Interviewer: The target is an MftR C-terminal domain-containing protein from Anaeromyxobacter: MLDAVMIGGRELRPAPLTLRGIHALMKAGHVSKLPGYAELPDHEQLVLMVGFVAAALGVEESWLWDNVGVADFDALRRLFEGVLLASRLVGEKPEPGEAVSR

The starting design is an antibody Fv, numbered sequentially along each chain: VH: EVQLVESGGGLVQPGGSLRLSCAASGFTIDVYWMHWVRQAPGKGLEWVARIYAYTGNTRYADSVKGRFTISADTSKNTAYLQMNSLRAEDTAVYYCARTLDLYGKNYGLFAYWGQGTLVTVSS VL: DIQMTQSPSSLSASVGDRVTITCRASQDIYDDDRNLLAWYQQKPGKAPKLLIYWADKLRSGVPSRFSGSGSGTDFTLTISSLQPEDFATYYCQQTYSTPYTFGQGTKVEIK

Predicted structure:
């Protein structure tokens, strides 16, 4: 279980995305930005993180924009990364050429 | 700011043991790939081991398999390299490294490095 | 294991020169629409610094005079106009599979 994070006076815990959540993020173009996300410009990273956290946790995006302070950016990143891992969008994968049964 | 600080290097006799530490700050190691990479004096770079603390999965270079153990203590945000049965050819600067991001195709992309710690194995 | 071969082992150049370094993998390191190759810069007494990933993607904060190209087994690092701070040793590395292997290095020296 990934650790909860304190943001804006609330305890938020990473949760996996639902099909509705991932579909919304796909339509917003956020899923296609996951490869190399750490190299995106800061403002694009922020938009991505808010989108994923809101969709996964059922928190309004407007609340995140209004209540996550600049000092909480690292906490928001940890929460976002937890959402990715809980949703199995990232994490350990077989290396190329490893034997994988079809 | 992501920072990695190695410690624990020193002089040790062949057959001896040493434990290296890699203290991390600016991120939580339990969701990132952590690596050890070494460089013998005047030589190139050699990957040694990796750990994914979230699952506990490890991989090792053949040259250290059975002698070295990579581990992580997430409560201390620190990775370790336990080195046993040390040999002269293990003499190197040992770096710990973190990958670029969590994306799986980036497991071997060493984006963040510590300053290194010198291990000298000599009688 | 995948062997990585760099050429040349060393070169001498002047500030302002265009420098190219080649790297050859012993097998194709292409997977899922990406060439899994990185380039690093290392100065004496310092840790390596990631310059290029996926063969042609510039790491944030790396000057635009650095670029990478190539595919499959053959890759090139280019410095379009060499600067004084670029005198260093450069390594390619395959990120395809364990053991992750590096080229032997290319030392770029002042002429």
């Amino acid at each position: 279980m990934l650790d909860a994070v304190m943001i804006g006076g609330r305890e938020l815990r990473p949760a996996p995305l639902t099909l509705r959540g991932i579909h919304a993020l796909m339509k917003a173009g956020h899923v296609s930005k996951l490869p190399g996300y750490a190299e995106l410009p800061d403002h694009e990273q922020l938009v991505l993180m808010v989108g994923f956290v809101a969709a996964a946790l059922g928190v309004e995006e407007s609340w995140l924009w209004d209540n996550v302070g600049v000092a909480d950016f690292d906490a928001l990143r940890r929460l976002f990364e937890g959402v990715l891992l809980a949703s199995r969008l990232v994490g350990e994968k077989p290396e190329p050429g490893e034997a994988v049964s079809r | 700011e992501v920072q990695l600080v190695e410690s624990g290097g020193g002089l040790v006799q062949p057959g001896g043991s040493l434990r290296l530490s890699c203290a991390a700050s600016g991120f939580t190691i339990d969701v990132y790939w952590m690596h050890w990479v070494r460089q013998a004096p005047g030589k190139g770079l050699e990957w040694v081991a990796r750990i994914y603390a979230y699952t506990g999965n490890t991989r090792y270079a053949d040259s250290v398999k059975g002698r070295f153990t990579i581990s992580a203590d997430t409560s201390k945000n620190t990775a370790y390299l336990q080195m046993n049965s040390l040999r002269a050819e293990d003499t190197a600067v040992y770096y710990c490294a973190r990958t670029l991001d969590l994306y799986g195709k980036n497991y071997g992309l060493f984006a963040y490095w510590g300053q290194g710690t010198l291990v000298t194995v000599s009688s | 294991d995948i062997q990585m071969t760099q050429s040349p082992s060393s070169l001498s150049a002047s500030v302002g020169d265009r420098v190219t370094i080649t790297c050859r993998a012993s097998q194709d390191i292409y997977d899922d629409d990406r060439n899994l190759l990185a380039w690093y810069q290392q100065k004496p007494g310092k840790a390596p610094k990631l310059l290029i990933y996926w063969a042609d993607k510039l790491r944030s904060g790396v000057p635009s005079r650095f670029s990478g190209s190539g595919s499959g087994t053959d890759f090139t690092l280019t410095i379009s106009s060499l600067q004084p701070e670029d005198f260093a040793t450069y390594y390619c590395q395959q990120t395809y599979s364990t053991p992750y292997t590096f080229g032997q290095g290319t030392k770029v020296e002042i002429k």

How does it sit?

Designer: Heavy CDR3 lies against the target's Pro35 to Glu39 stretch and reaches target Val90. Heavy CDR1 meets the helix bearing target Glu81 and Leu85, while heavy CDR2 and light CDR3 engage an acidic target loop containing Glu92, Glu95 and Glu98. Light CDR2 covers target Pro35 and Glu39. All structures and binding effects here come from prediction, not from laboratory measurement. Each step is compared with the reference, the best design so far.

Interviewer: What happens with heavy Trp33 to Pro and light Thr98 to Val?

Designer: The pair ranks worse than the reference. Heavy Trp33 packs against target Glu92, and light Thr98 hydrogen-bonds to target Glu95 through backbone and side chain. The variant has no reliable pose, but losing the large ring or the hydroxyl could each be costly.

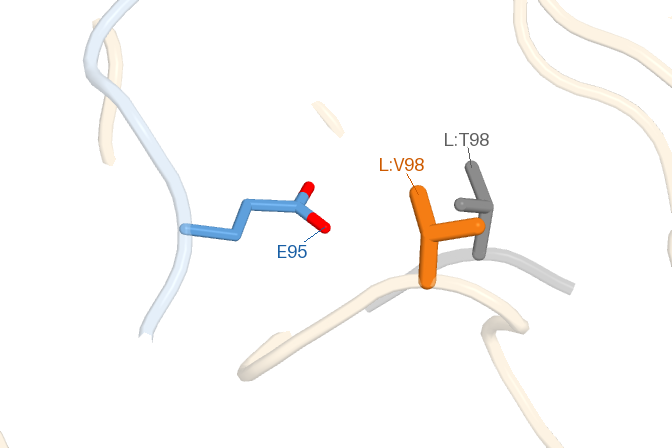
Light Thr98 to Val beside target Glu95, with the old side chain gray, the new one orange and target residues blue. In every panel, a dashed line is a polar contact in that particular model; some don't hold up in repeat predictions, and the text doesn't count them.

Interviewer: And heavy Thr55 to Phe with heavy Tyr103 to Trp?

Designer: That scores far below the reference. Heavy Thr55 hydrogen-bonds to target Glu92, and heavy Tyr103 rests on target Pro35. Phenylalanine cannot make that bond and both swaps add bulk, though with the pose uncertain, crowding is only a guess.

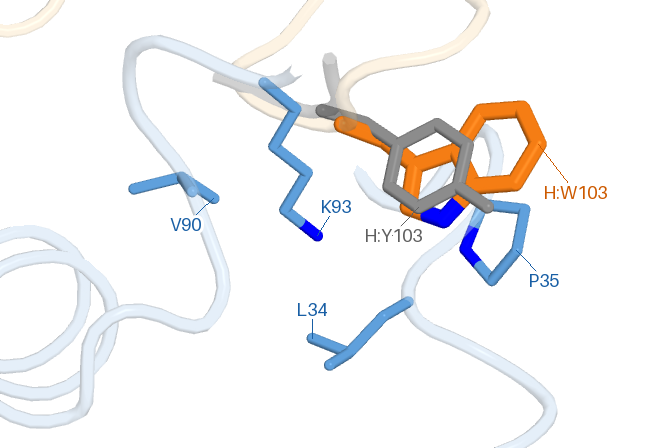
Heavy Tyr103 to Trp near target Leu34, Pro35, Val90 and Lys93.

Interviewer: What about heavy Leu102 to Pro and light Tyr96 to Arg?

Designer: This is expected to be a much weaker binder, and its placement is unclear. Heavy Leu102 nestles against target Tyr37, Glu81 and Val90, with a backbone hydrogen bond to that tyrosine. Proline lacks a backbone NH and restricts the loop. Arginine, meanwhile, removes the ring that light Tyr96 lays on target Pro96.

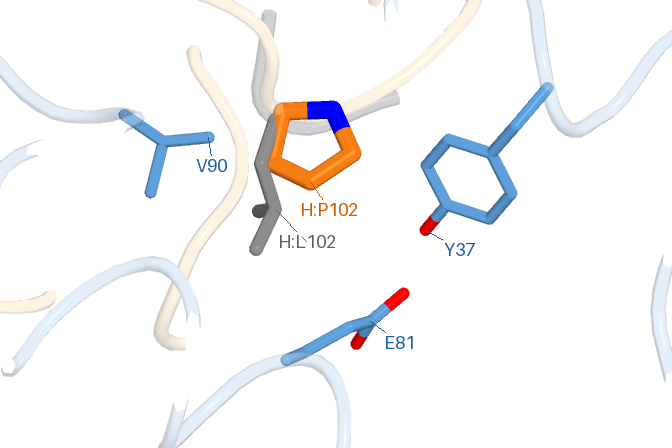
Heavy Leu102 to Pro among target Tyr37, Glu81 and Val90.

Interviewer: How does heavy Arg50 to Lys do alone?

Designer: It ranks worse. Heavy Arg50 forms a salt bridge with target Glu95, and with lysine no dependable pose emerges. Since the charge is retained, I infer that arginine's reach or its flat, multiply donating tip matters here.

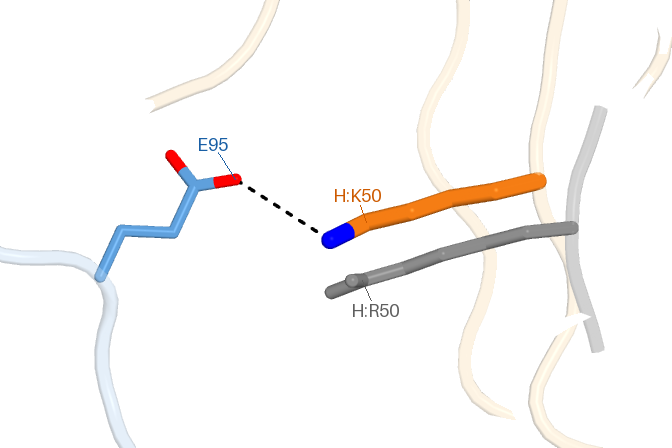
Heavy Arg50 to Lys beside target Glu95.

Interviewer: And light Tyr100 to Asn, also alone?

Designer: It scores above the reference and takes its place. Light Tyr100 hydrogen-bonds to target Glu95, whereas the shorter asparagine has no lasting target contact. Heavy Tyr32 also loses its packing on target Glu81, heavy Tyr54 leaves target Leu2, and heavy Leu102 loses its backbone bond to target Tyr37. These losses don't explain the gain, but the tyrosine's bond appears dispensable, perhaps because that glutamate has other partners.

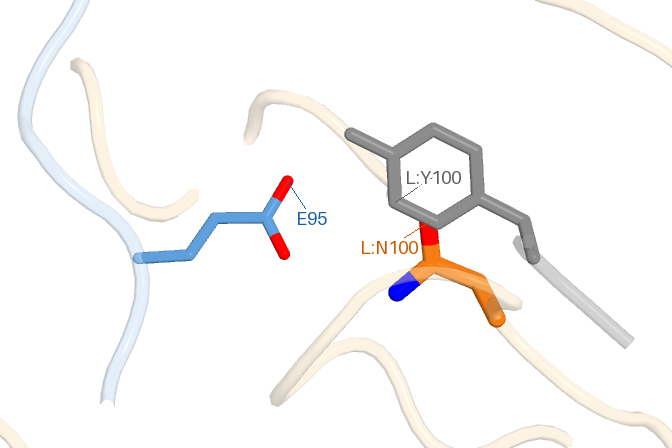
Light Tyr100 to Asn near target Glu95.

Interviewer: What comes of heavy Tyr103 to His with light Ser60 to Gln?

Designer: The result ranks worse than the new reference. Heavy His103 keeps target Pro35 and adds target Leu34 and Val90, and heavy Asp101 gains a bond to target Tyr37's backbone. However, light Gln60 holds target Glu39 only through the backbone, losing serine's side-chain bond. That loss may count, as may placing a more polar ring among hydrophobic residues.

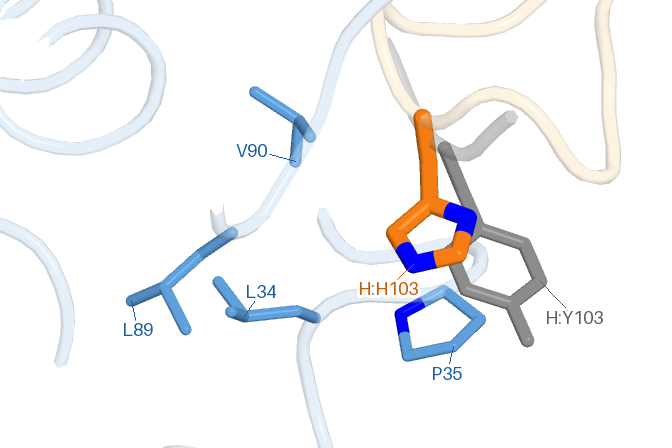
Heavy Tyr103 to His near target Leu34, Pro35, Leu89 and Val90.

Interviewer: Take heavy Thr99 to Asp and heavy Asp101 to Pro.

Designer: Together they score far below the reference. Heavy Thr99 has no persistent target contact, but heavy Asp101 bonds to target Gly36's backbone and leans on target Tyr37. The variant cannot be placed with confidence. A relocated charge and a rigid proline might distort heavy CDR3.

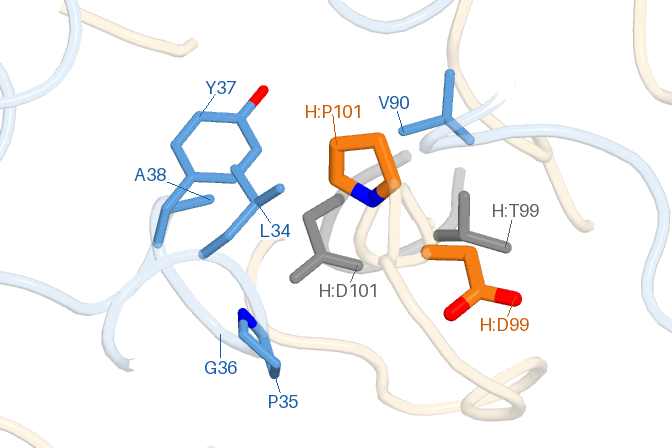
Heavy Asp101 to Pro and heavy Thr99 to Asp near target Gly36, Tyr37 and Ala38.

Interviewer: How about heavy Trp33 to Tyr with heavy Lys105 to Leu?

Designer: That is expected to be a weaker binder. Heavy Trp33 spans target Gly91 and Glu92, while tyrosine covers only the glutamate. Heavy Lys105 grazes target Pro94, and leucine instead meets target Lys93, which also gains a salt bridge from light Asp31. Heavy Leu102 regains its bond to target Tyr37 and picks up target Leu85 as heavy Tyr54 lets it go. The smaller ring may be the cost, but the contacts are mixed.

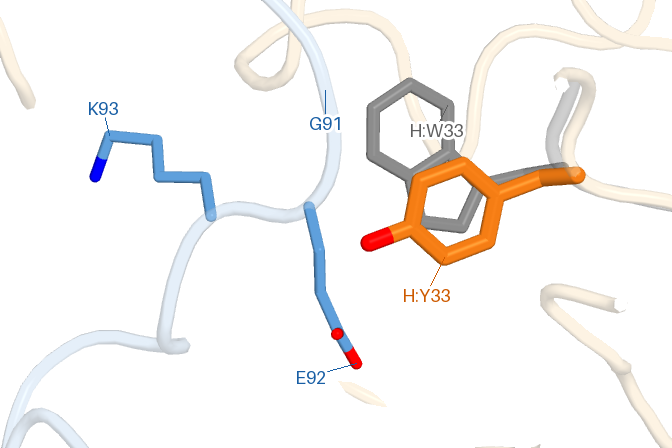
Heavy Trp33 to Tyr beside target Gly91, Glu92 and Lys93.

Interviewer: And heavy Asn106 to Val with light Ser60 to Leu?

Designer: The reference ranks better than this variant. Heavy Asn106 only brushes target Gly36, and valine finds no regular partner. Light Leu60 keeps the backbone bond to target Glu39 but trades the hydroxyl's bond for packing. Elsewhere, contacts come and go, with heavy Trp33 leaving target Gly91. Both replacements of light Ser60 lose its side-chain bond, suggesting that a small donor suits this carboxylate, though neither comes alone.

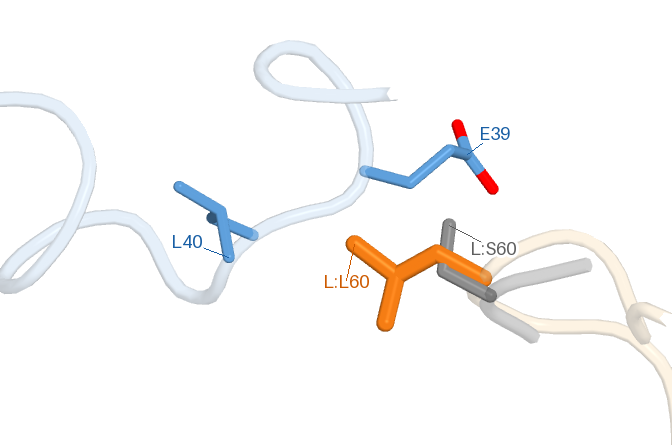
Light Ser60 to Leu beside target Glu39 and Leu40.

Interviewer: What do heavy Asp101 to Leu and light Asp31 to Gly give?

Designer: They rank far worse, with no trustworthy pose. Leucine's side chain cannot hydrogen-bond to the backbone around target Gly36 as an aspartate can. Light Asp31 makes only glancing contact with target Pro96, but glycine could loosen its loop.

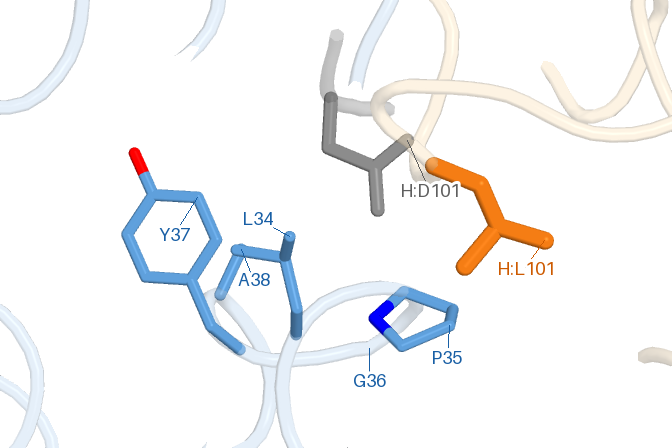
Heavy Asp101 to Leu near target Pro35, Gly36 and Tyr37.

Interviewer: Consider heavy Trp33 to Glu and heavy Leu102 to Gly.

Designer: A much weaker binder is expected. Heavy Glu33 loses tryptophan's hold on target Gly91 and Glu92 and brings negative charge toward an acidic loop. Heavy Leu102 packs against target Tyr37, Glu81 and Val90 and bonds backbone to backbone with target Gly91, while glycine only skims that site. The salt bridge from heavy Arg50 to target Glu95 also disappears. New contacts from heavy Val31 and Tyr32 apparently cannot compensate.

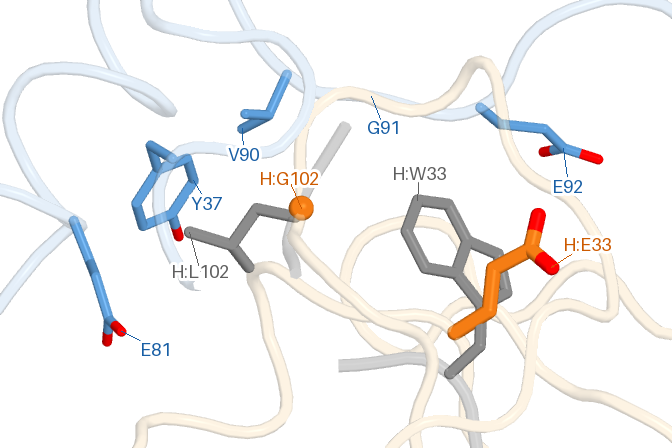
Heavy Leu102 to Gly and heavy Trp33 to Glu near target Tyr37, Glu81, Val90, Gly91 and Glu92.

Interviewer: What about heavy Thr28 to Asp with heavy Asn106 to Tyr?

Designer: This scores below the reference. Heavy Thr28 rests against target Arg78, but aspartate forms no stable contact despite the complementary charge. Heavy Tyr106 loses asparagine's faint touch on target Gly36. Heavy Tyr52 slips off target Glu92, while some packing appears elsewhere. Neither new side chain seems to offer the target anything.

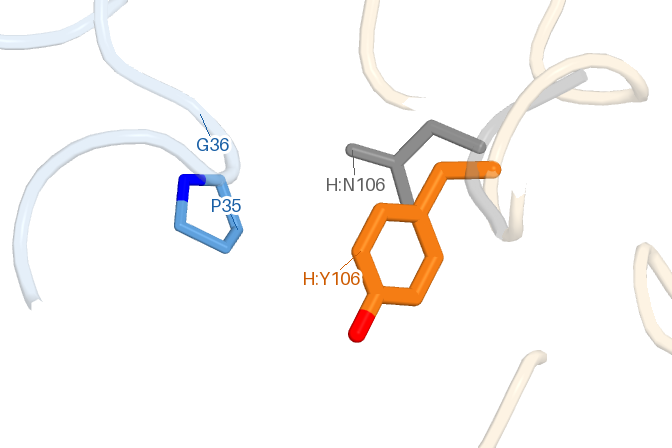
Heavy Asn106 to Tyr near target Pro35 and Gly36.

Interviewer: And heavy Leu102 to Gln with heavy Tyr107 to Trp?

Designer: It ranks far worse, and how it would sit is unresolved. Glutamine puts a polar amide where leucine meets target Tyr37 and Val90, and tryptophan enlarges the ring lying against target Glu95. Proline, glycine and glutamine at heavy 102 all accompany large drops, consistent with a need for leucine's hydrophobic shape, although each has a companion swap.

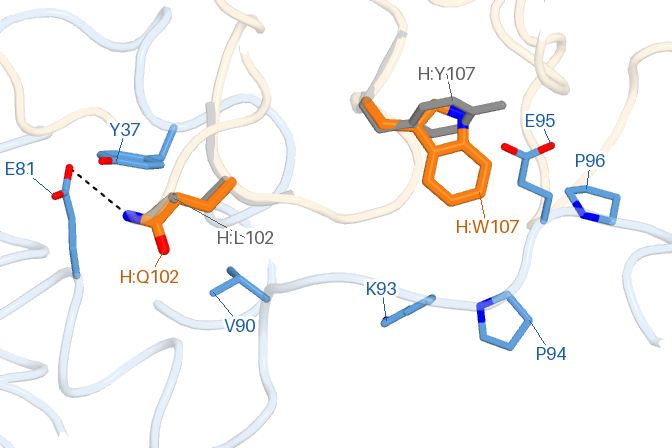
Heavy Leu102 to Gln and heavy Tyr107 to Trp near target Tyr37, Val90 and Glu95.

Interviewer: How does heavy Thr55 to Leu fare with light Tyr96 to Arg?

Designer: It scores far below the reference, without a convincing pose. Leucine, like phenylalanine earlier, cannot supply threonine's hydrogen bond to target Glu92. Arginine again removes the aromatic partner of target Pro96, so either swap could be responsible.

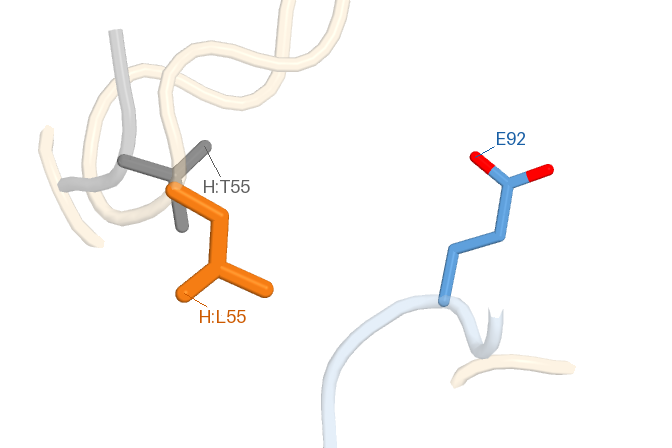
Heavy Thr55 to Leu beside target Glu92.

Interviewer: What of heavy Tyr103 to Phe and light Thr98 to Ser?

Designer: That is expected to be a far weaker binder. Heavy Phe103 keeps target Pro35 and adds target Leu34, Tyr37 and Val90, while light Ser98 preserves threonine's hydrogen bonding to target Glu95. Only a hydroxyl and a methyl are removed, and the contacts don't account for the drop.

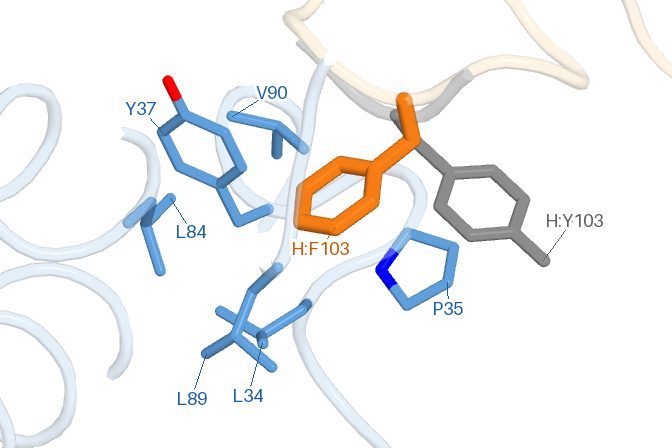
Heavy Tyr103 to Phe among target Leu34, Pro35, Tyr37 and Val90.

Interviewer: And heavy Leu100 to Ala with heavy Gly104 to Thr?

Designer: The pair ranks far worse and yields no well-defined complex. Heavy Leu100 lies against target Glu39, which alanine may be too short to reach. Heavy Gly104 just touches target Gly91, and threonine's branched side chain might strain the loop there.

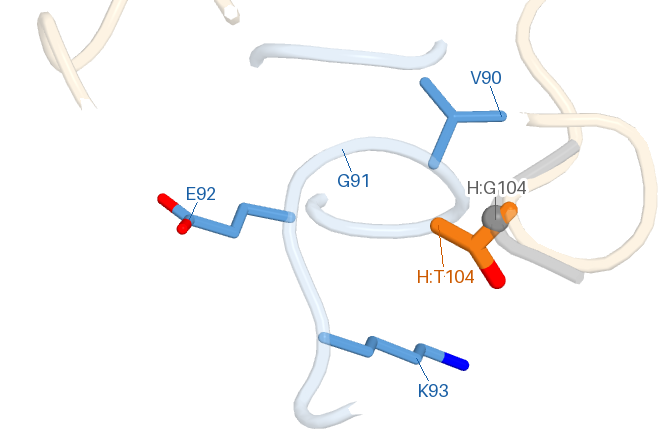
Heavy Gly104 to Thr near target Val90, Gly91, Glu92 and Lys93.

Interviewer: What happens with heavy Asp30 to Phe and heavy Val31 to His?

Designer: This is expected to be a stronger binder, and it becomes the reference. Heavy 30 gives up a salt bridge with target Arg78 to lay its new ring on target Met1 and Leu2. Valine at heavy 31 touches target Leu2 and Leu85, whereas histidine packs along target Arg78, Glu81 and Leu85 and hydrogen-bonds to the glutamate. The contacts that heavy Tyr32, Tyr54 and Leu102 lost with the light Asn100 swap return. Hydrophobic cover beside a polar ring plausibly outweighs the salt bridge, but the credit belongs to the pair.

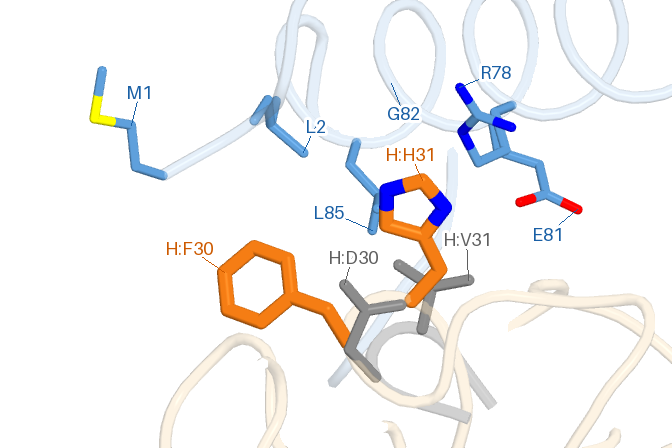
Heavy Val31 to His and heavy Asp30 to Phe near target Met1, Leu2, Arg78, Glu81 and Leu85.

Interviewer: And heavy Asn57 to Ser with heavy Gly104 to Ser?

Designer: It scores above the reference, so both swaps stay. Heavy Ser57 keeps asparagine's hydrogen bond to target Glu92, though not its packing. Heavy Ser104 turns glycine's slight touch into a hydrogen bond with target Gly91's backbone and also meets target Lys93. Light Arg59 loses its salt bridge to target Glu39. Unbranched serine may fit where threonine does not, but their different companion swaps leave that unsettled.

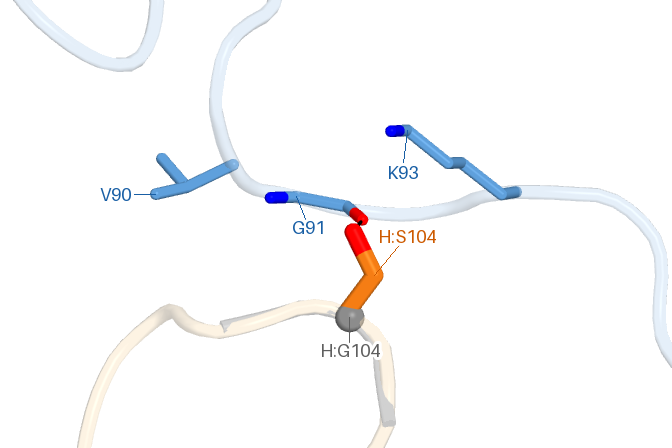
Heavy Gly104 to Ser beside target Val90, Gly91 and Lys93.

Interviewer: Which design is best overall?

Designer: That one, which combines light Asn100 with heavy Phe30, His31, Ser57 and Ser104. It ranks far better than the start, and its interface is predicted with confidence.

Its sequence is: VH: EVQLVESGGGLVQPGGSLRLSCAASGFTIFHYWMHWVRQAPGKGLEWVARIYAYTGSTRYADSVKGRFTISADTSKNTAYLQMNSLRAEDTAVYYCARTLDLYSKNYGLFAYWGQGTLVTVSS VL: DIQMTQSPSSLSASVGDRVTITCRASQDIYDDDRNLLAWYQQKPGKAPKLLIYWADKLRSGVPSRFSGSGSGTDFTLTISSLQPEDFATYYCQQTYSTPNTFGQGTKVEIK

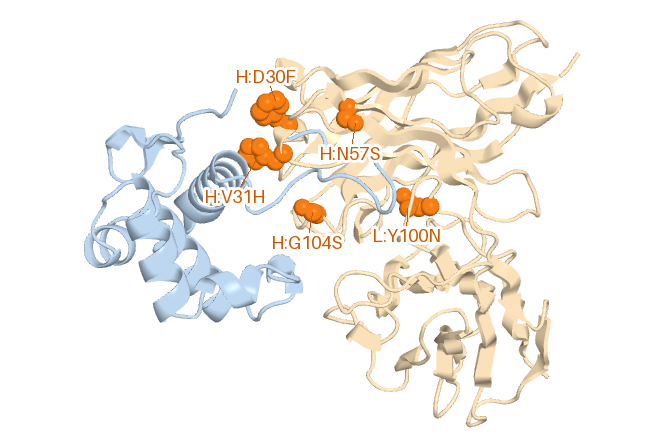
The whole final complex, with the target pale blue, the binder pale orange and side chains that differ from the start as orange spheres.

Interviewer: So what does this target want from a binder?

Designer: The predictions favor arginine and small hydroxyls facing its glutamates: heavy Arg50, heavy Arg59 and light Thr98 at target Glu95, heavy Thr55 and Ser57 at target Glu92, and light Ser60 at target Glu39. They favor heavy Leu102 against target Val90 and Leu85, with heavy Asp101 and Ser104 as polar neighbours. Rings supply much of the packing: heavy Trp33 over target Gly91 and Glu92, heavy Tyr103 on target Pro35, light Tyr96 on target Pro96, heavy Phe30 on target Met1 and Leu2, and heavy His31 at target Glu81.

They disfavor lysine at heavy 50 and prefer asparagine to tyrosine at light 100. Less certainly, because those swaps come in pairs, they argue against proline in heavy CDR3, shrinking heavy Trp33, replacing heavy Leu102 or Tyr103, and exchanging the hydroxyls that face glutamates for hydrophobic groups. Extra contacts alone do not assure a better prediction.